A nanobody against a helical patch of a RidA family protein

An exposed aspartate on one of the target's helices was the most distinctive residue of this site, because the starting nanobody laid a run of its CDR2 backbone against it. The target was a RidA family protein from unclassified Chloroflexota, and the sequence may represent just one domain. Nothing here was measured: every structure and every effect on binding is a prediction.

Target sequence: MPEQDANNPERFRYSTGTKYEFQFGYSRAIRHGNVIRVAGTAGRDDDGNPLPGGITDQTKRALEIVKAAIEDLGGRLEDTIMTRVYVADVAAIESVAVIHGDFFRDIRPATTIVQVNFIDSRILVEIEAEVVYGGADAKQPT

Starting nanobody: DVQLQASGGGSVQAGGSLRLSCVASQNIDRFTVLGWYRQVPGSQRERVALIGEKSTIYAGSVEGRFTISRDNAKNSIYLQMNNLKPEDSAVYYCRAEGSRSYWGQGTQVTVSS

Computed backbone of the complex, before any changes:
């Protein structure tokens, strides 16, 4: 359940439940008014561990987590305007892109895909997103 | 543990068509990405087409001429190849990607001018 900011009633924080969010001062996603930003999201299981399979399984899982964060903050995937995709191996970019297309082919957000090094070598992909509401179907955070 | 059987290759004149098939020994819906690759002797295997649940990506050299599809009920992946050119001649391999990557044995396509 998103947490409303005590000092700004338009501002909501979304957590995936890790204690490190408080320790290091970050959230999985934040909504301010009609804007949602989702932080870099890895493909993790329910225990918070990166999926042990390859980048395709991690990409699908990361996008599922991103979608859930957007929806729990009252947004819709259809209102996504930007995705940034960080990958460990350039050879896998096309596999990642086709999975991105499974979520976004009719939405077509602005998208950047780049190669990076991750501190945790088990992480093969991270994805961040930005949503801006413009439609009548936007919901209040649940 | 998963086997992929590719078929449908052959010889065809330039401008012709072929349809490749790849049958998996297990349900293909367990794989996040399926694809077709091709290789000529002495070169690296190159991506031809990829398909997720329904999204597709094609190599620029085949876009508009080739169509990848999947039939989960038949555990099959297809590549419809139209308007074939001599430079399309290669061994074509299907691939299934999930927690592991599996490759078919390949099927030869030869396009004569």
């Amino acid at each position: 359940m998103p947490e409303q900011d005590a000092n700004n009633p338009e501002r909501f924080r979304y957590s995936t439940g890790t204690k490190y969010e408080f320790q290091f001062g970050y959230s999985r996603a934040i909504r301010h008014g009609n804007v949602i930003r989702v932080a870099g999201t890895a493909g993790r299981d329910d225990d918070g561990n990166p999926l042990p399979g390859g980048i395709t399984d991690q990409t699908k899982r990361a996008l599922e987590i991103v979608k859930a964060a957007i929806e729990d903050l009252g947004g819709r995937l259809e209102d996504t305007i930007m995705t940034r995709v960080y990958v460990a191996d350039v050879a896998a970019i096309e596999s990642v892109a086709v999975i991105h297309g499974d979520f976004f082919r009719d939405i077509r957000p602005a998208t950047t895909i780049v190669q990076v090094n991750f501190i945790d070598s088990r992480i093969l992909v991270e994805i961040e997103a930005e949503v801006v509401y413009g439609g009548a179907d936007a919901k209040q955070p649940t | 543990d998963v086997q992929l059987q590719a078929s449908g290759g052959g010889s065809v004149q330039a401008g012709g068509s072929l349809r490749l098939s790849c049958v998996a020994s297990q349900n293909i819906d367990r794989f996040t990405v399926l694809g077709w690759y091709r290789q000529v002797p002495g070169s690296q295997r190159e991506r031809v087409a990829l398909i997720g649940e329904k999204s597709t990506i094609y190599a620029g050299s085949v876009e508009g001429r080739f169509t990848i599809s999947r039939d989960n009920a038949k555990n099959s992946i297809y590549l419809q190849m139209n308007n074939l050119k001599p430079e399309d001649s290669a061994v074509y391999y299907c691939r299934a990607e999930g927690s592991r990557s599996y490759w078919g044995q390949g099927t030869q396509v030869t396009v004569s001018s």

Numbering runs sequentially along each chain, with no antibody scheme. The aspartate was target D102, which formed hydrogen bonds with the backbone of binder E53, K54 and S55. Nearby, target A97, V98 and I99 offered a nonpolar surface, bordered by E94, S95 and R105, while T56, D57 and K60 formed a second helical stretch. The binder covered this area with T32 and V33 of CDR1, much of CDR2, and E97 and S99 of CDR3, and its framework R47 made a salt bridge with target E94. Each mutant was built on, and compared with, the best design so far, here called the working design.

1. E53->Y with S55->D was predicted to be severely damaging. In CDR2, E53 had formed a salt bridge with target K60, and S55 had rested against target G101 and D102. The mutant could not be docked reliably, so its contacts were unknown. Tyrosine gave up the charge pairing and aspartate would have brought an acid close to target D102, but either or both could have been responsible. The starting sequence remained the working design.

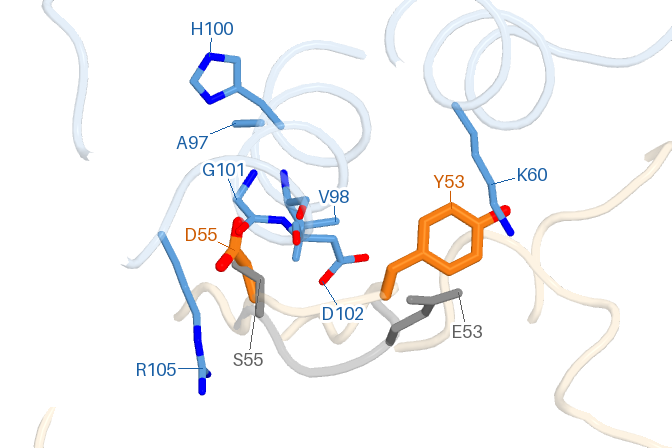
Binder edits E53->Y and S55->D, laid onto the earlier pose near target K60, G101 and D102, with old side chains in gray, new ones in orange and target residues in blue. Throughout, dashed lines are the polar contacts of just the one model drawn; the description keeps to bonds found in a majority of the models.

2. The mutant carrying T32->I and I51->W ranked far lower. T32 in CDR1 had lain against target T56, K60 and I99 and hydrogen-bonded to D57, whereas I51 in CDR2 had only grazed target V98. No dependable binding mode emerged. Isoleucine lacks threonine's hydroxyl, and tryptophan may have been too large for its place in the fold, but the two effects could not be separated. Neither edit was kept.

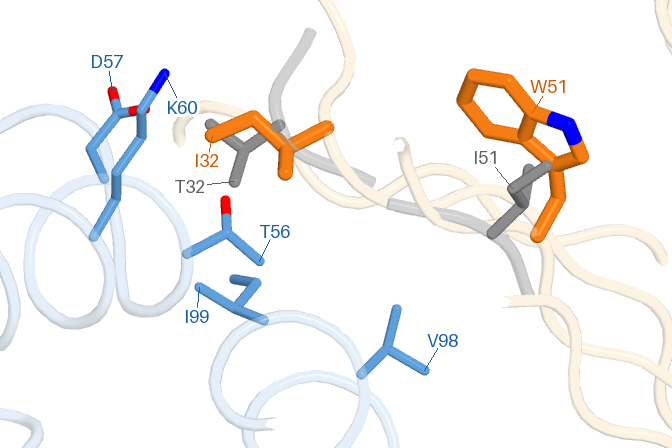
Binder edits T32->I and I51->W with target T56, D57, K60, V98 and I99.

3. With L50->F alone, predicted binding was greatly reduced. This CDR2 leucine had leaned on target E94, and with phenylalanine the placement of the nanobody became uncertain. Both side chains are hydrophobic, so the likelier problem was shape, with a broad, rigid ring failing to fit where the leucine had. L50 stayed.

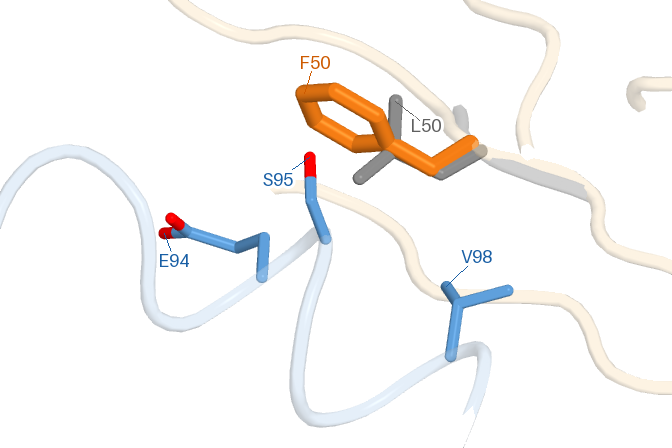
Binder edit L50->F beside target E94, S95 and V98.

4. K54->V together with R100->G improved predicted binding. K54 in CDR2 had placed its positive charge near target R105. Valine removed that charge, preserved the backbone hydrogen bonds to target D102 and R105, and nestled against both residues. In CDR3, R100 had made no consistent contact, while glycine came within light reach of target G53 and D57. Binder L50 also picked up target V98, although T32 lost its hydrogen bond to target D57. Better packing and a more pliable CDR3 were both plausible causes, and the credit could not be divided. This mutant became the working design.

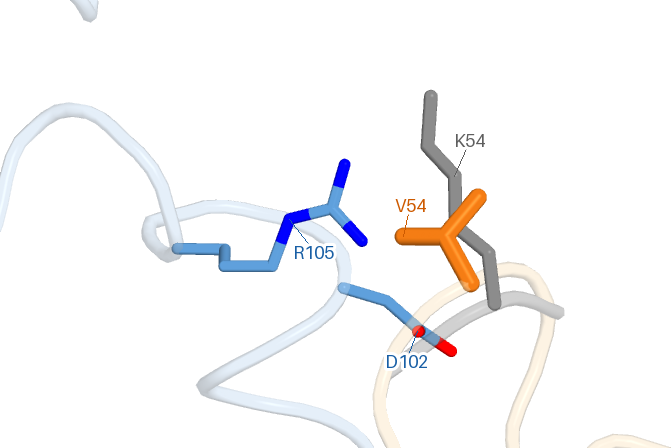
Binder edit K54->V against target D102 and R105.

5. T32->E with E53->S left predicted binding essentially unchanged. E32 formed a salt bridge with target K60, but it also sat near the like charge of target D57 and gave up threonine's contact with target I99. S53 kept the backbone bond to target D102 and replaced packing there with a further hydrogen bond, and binder S99 gained one to target D57. Gains and losses appeared to cancel, and the working design stood.

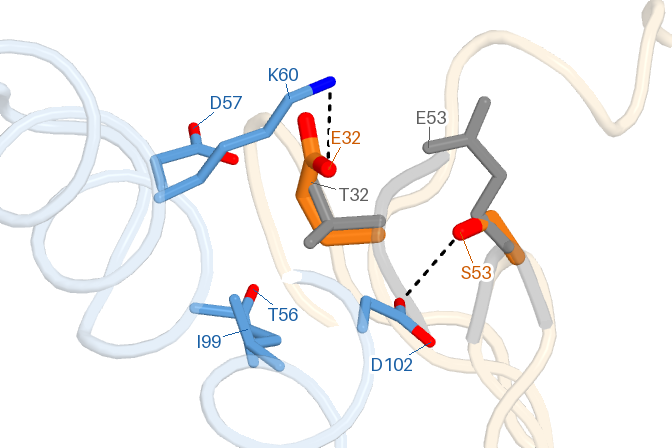
Binder edits T32->E and E53->S among target T56, D57, K60, I99 and D102.

6. The single edit T32->H was predicted to be advantageous. Histidine retained threonine's contacts with target T56, K60 and I99, and it both packed against and hydrogen-bonded to target D57. Next door, binder V33 gained contact with target S95. An imidazole ring offers a flat face and a hydrogen-bond donor without needing a charge, which probably suited a spot flanked by an acid and a base. H32 joined V54 and G100 in the working design.

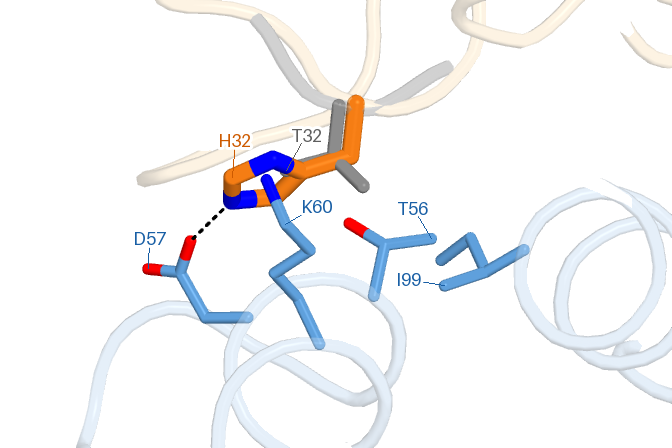
Binder edit T32->H with target T56, D57, K60 and I99.

7. V54->I with S55->G was inferior by the score. Isoleucine reproduced valine's packing and backbone bonds at target D102 and R105. Glycine kept its backbone bond to target D102 but lost the serine's packing on target V98, G101 and D102. The contacts therefore pointed toward position 55, although this pair alone could not establish that. Both edits were dropped.

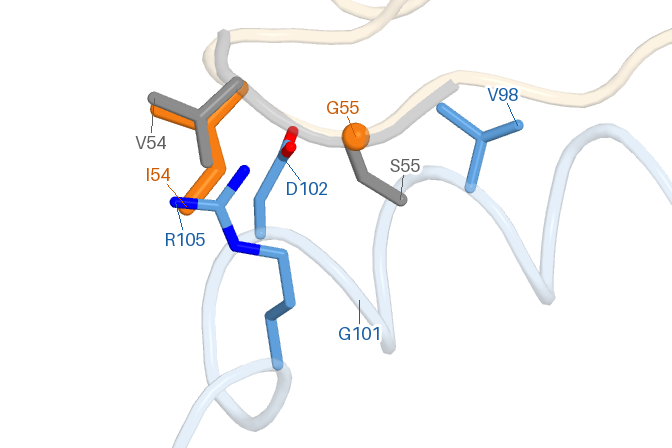
Binder edits V54->I and S55->G along target V98, G101, D102 and R105.

8. G98->V sharply reduced predicted binding. This CDR3 glycine had only brushed target G53, T56 and D57, and valine did no more. The losses were further along the loop, where binder S99 lost its backbone hydrogen bond to target D57, and binder G100 lost the backbone-to-backbone bond it made with target G53 in the working design. Glycine can adopt backbone angles that are difficult for other residues, and the loop may have depended on that freedom. G98 was retained.

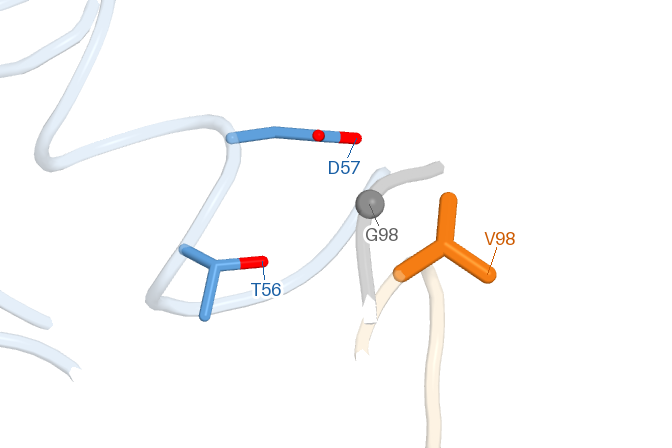
Binder edit G98->V near target T56 and D57.

9. At the same position, G98->D ranked lower than the working design. Aspartate gained a backbone hydrogen bond to target T56, but the bond between binder G100 and target G53 disappeared again. The penalty was milder than with valine, consistent with aspartate's greater tolerance of unusual turns. Even so, both side chains seemed to disturb the loop, and glycine stayed.

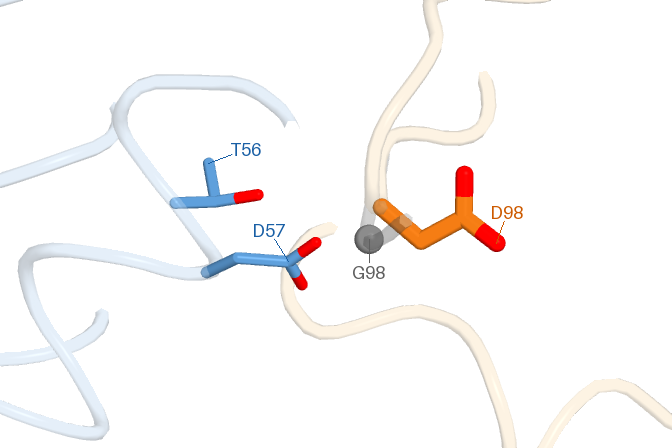
Binder edit G98->D near target T56 and D57.

10. Predicted binding was reduced by H32->V combined with V54->K. V32 still touched target T56, K60 and I99, but it neither contacted nor hydrogen-bonded to D57, and binder V33 lost target S95. The restored lysine kept its backbone bonds but lacked valine's packing on target D102. Each edit thus undid an earlier gain in contact, and their shares of the loss were unclear. The working design was unaltered.

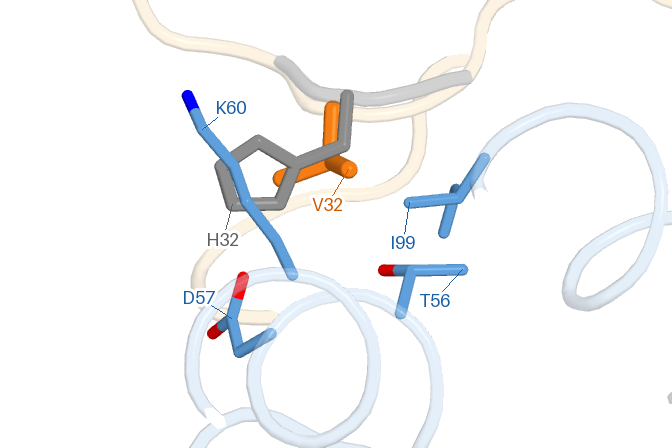
Binder edit H32->V with target T56, D57, K60 and I99.

11. E97->W was predicted to be damaging. This CDR3 glutamate had lain against target T56 and hydrogen-bonded to target S95, whereas tryptophan packed on both without that bond. The loop's contacts also shifted: binder S99 gave up its backbone bond to target D57 and took over from binder G100 as the partner of target G53. The extra hydrophobic surface apparently did not repay the lost polar anchor, so E97 was kept.

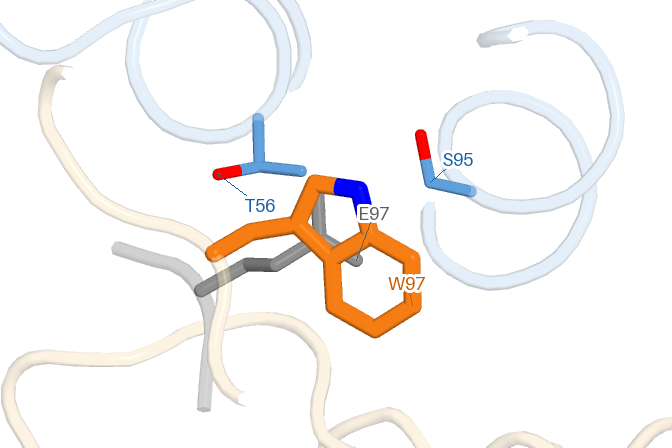
Binder edit E97->W beside target T56 and S95.

12. S55->G by itself was far inferior by the score. As before, glycine kept the backbone bond to target D102 and lost the packing on target V98, G101 and D102. This time binder V54 also lost its backbone bond to target R105. The small serine side chain probably filled a shallow space on the helix and steadied its neighbour. The smaller penalty in mutant 7 hinted that I54, which had held on to that bond, partly compensated. S55 remained.

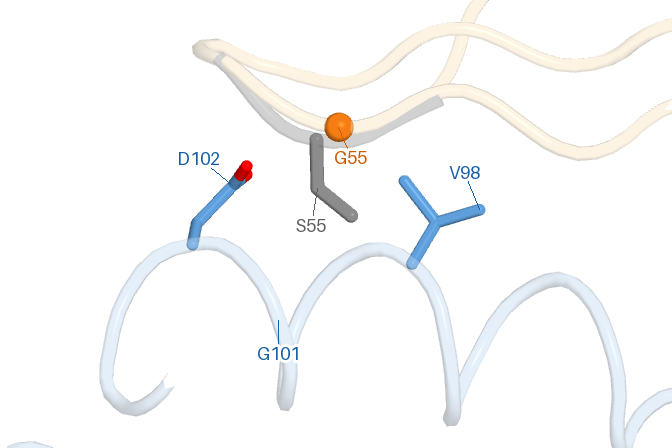
Binder edit S55->G against target V98, G101 and D102.

13. The G52->T mutant ranked much lower. G52 in CDR2 had made only glancing contact with target V98 and D102, yet with threonine no trustworthy complex was obtained. The glycine came immediately before the backbone stretch that gripped target D102, so a side chain there may have crowded the helix or bent the loop. The edit was discarded.

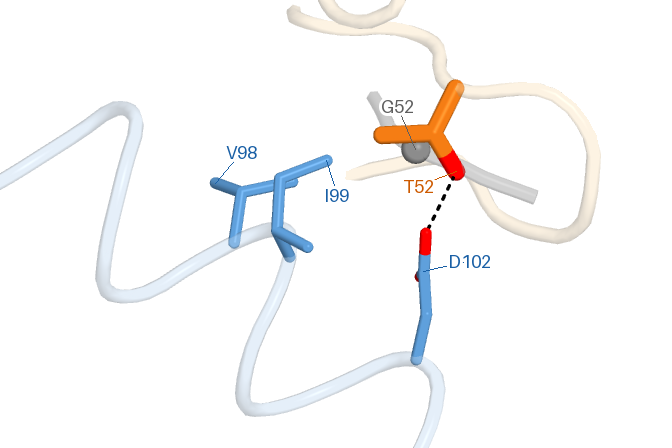
Binder edit G52->T near target V98, I99 and D102.

14. V54->R was predicted to be tolerated, with no clear gain or loss. Arginine kept the packing and backbone bonds at target D102 and R105, added a hydrogen bond to the D102 backbone, and reached target D106 for a salt bridge. Binder S55 gained a hydrogen bond to target D102. Against this, the arginine lay near the positive target R105, and binder S99 lost its backbone bond to target D57. A positive charge at 54 was therefore acceptable, perhaps because new partners offset the repulsion. The working design kept valine.

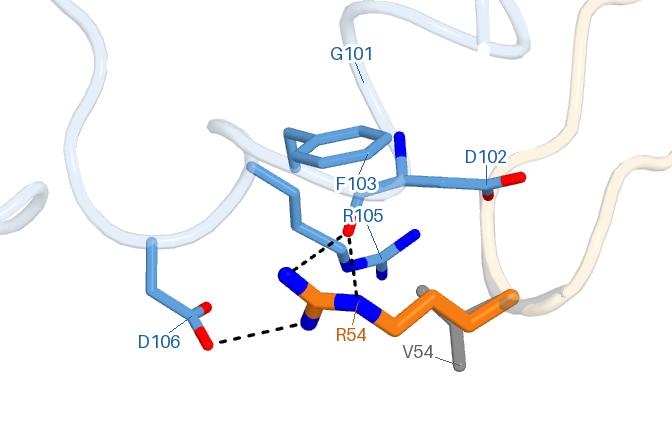
Binder edit V54->R with target D102, R105 and D106.

15. With E97->L, the design ranked lower. Leucine made only faint contact with target T56 and S95 and could not supply glutamate's hydrogen bond to the serine. The backbone bonds from binder S99 to target D57 and from binder G100 to target G53 went too. Two quite different hydrophobic side chains had now disrupted the same bonds, suggesting that the glutamate helped position CDR3. It stayed in place.

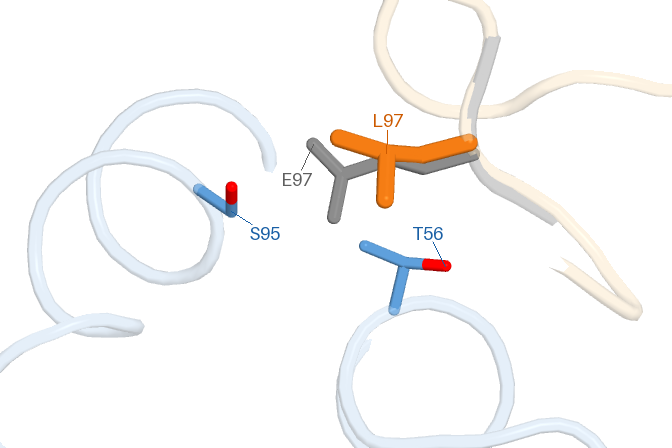
Binder edit E97->L beside target T56 and S95.

16. Together, V54->E and G100->Y were predicted to be highly damaging. E54 formed a salt bridge with target R105, but it lost the backbone bond to that residue and valine's packing on both R105 and D102. In CDR3, Y100 made no lasting contact where glycine had bonded to the backbone of target G53. Either edit could have dominated, and the new salt bridge did not rescue the pair. Neither was carried forward.

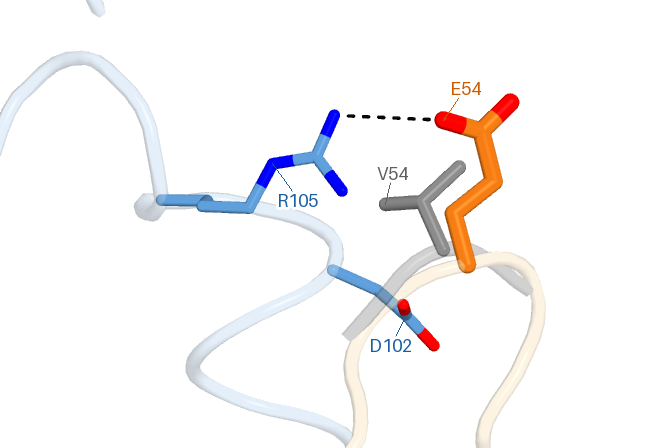
Binder edit V54->E against target D102 and R105.

17. G52->L greatly reduced predicted binding. The glycine's light contacts with target V98 and D102 gave way to a complex too uncertain to interpret. Since a small polar residue and a larger hydrophobic one had both had this effect, the position probably needed glycine's lack of bulk or its backbone freedom. G52 was retained.

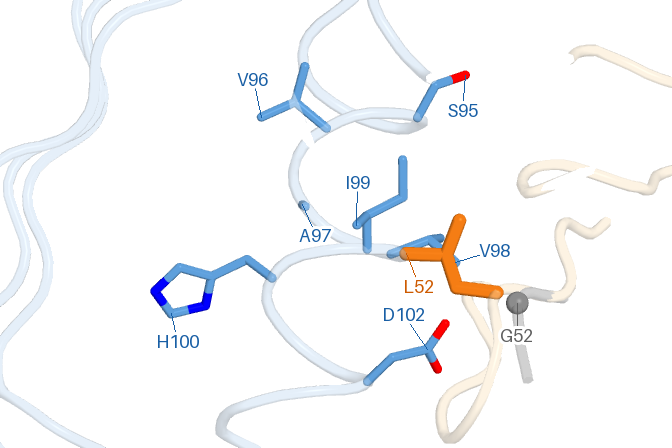
Binder edit G52->L, laid onto the earlier pose near target V98, I99 and D102.

18. H32->R proved inferior by the score. Arginine turned histidine's hydrogen bond to target D57 into a salt bridge and still packed on target T56 and K60. However, it lost the packing on target D57 and I99 and brought its charge close to K60. This mirrored the glutamate of mutant 5: either charge found a partner on one side and a like charge on the other. Histidine stayed.

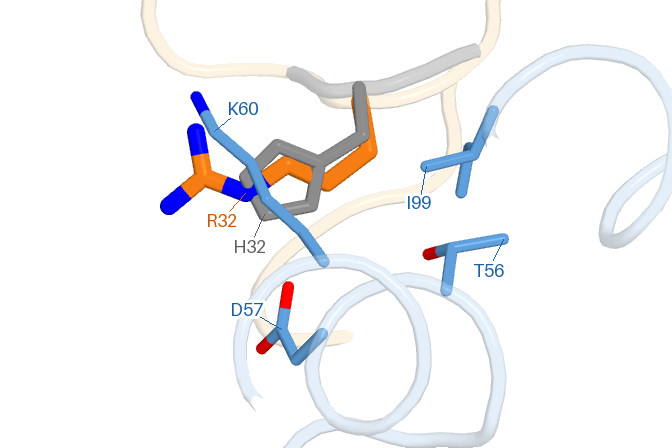
Binder edit H32->R with target T56, D57, K60 and I99.

The best design overall was mutant 6, carrying T32->H, K54->V and R100->G. It ranked far higher than the starting nanobody, although its modelled interface was only moderately confident.

Final nanobody: DVQLQASGGGSVQAGGSLRLSCVASQNIDRFHVLGWYRQVPGSQRERVALIGEVSTIYAGSVEGRFTISRDNAKNSIYLQMNNLKPEDSAVYYCRAEGSGSYWGQGTQVTVSS

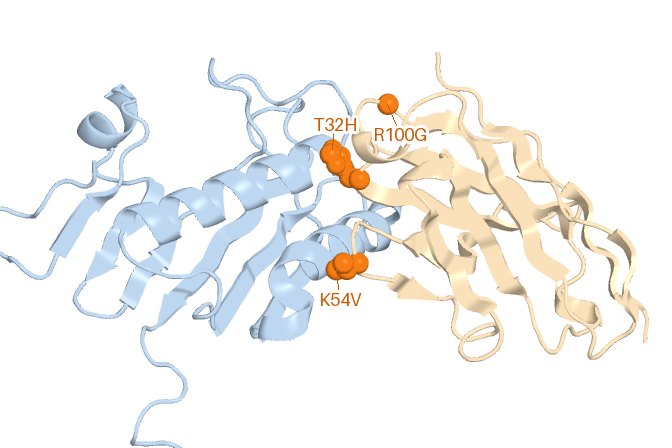
The whole final complex, with the target in pale blue, the binder in pale orange and the side chains that differ from the start as orange spheres.

For this target, the predictions favored a binder that laid its CDR2 backbone along target D102 and R105, with glycine at binder position 52 and serine at 55. Binder 54 did equally well as valine or arginine, both of which packed on those target residues. At binder 32, the preference was for histidine, able to hydrogen-bond to target D57 while covering T56, K60 and I99. Binder V33, L50 and I57 covered the surface from target E94 to I99, while salt bridges from binder R47 to target E94 and from binder E53 to target K60 completed the modelled interface, though neither bridge was tested alone. In CDR3, the predictions favored glutamate at 97 to bond with target S95 and glycine at 98. They were also consistent with glycine at 100, whose backbone met target G53, although that position was only edited alongside another. They argued against side chains at binder 52 or 98, phenylalanine at 50, removal of the side chain at 55, hydrophobic residues at 97, and new salt bridges that came at the expense of close packing.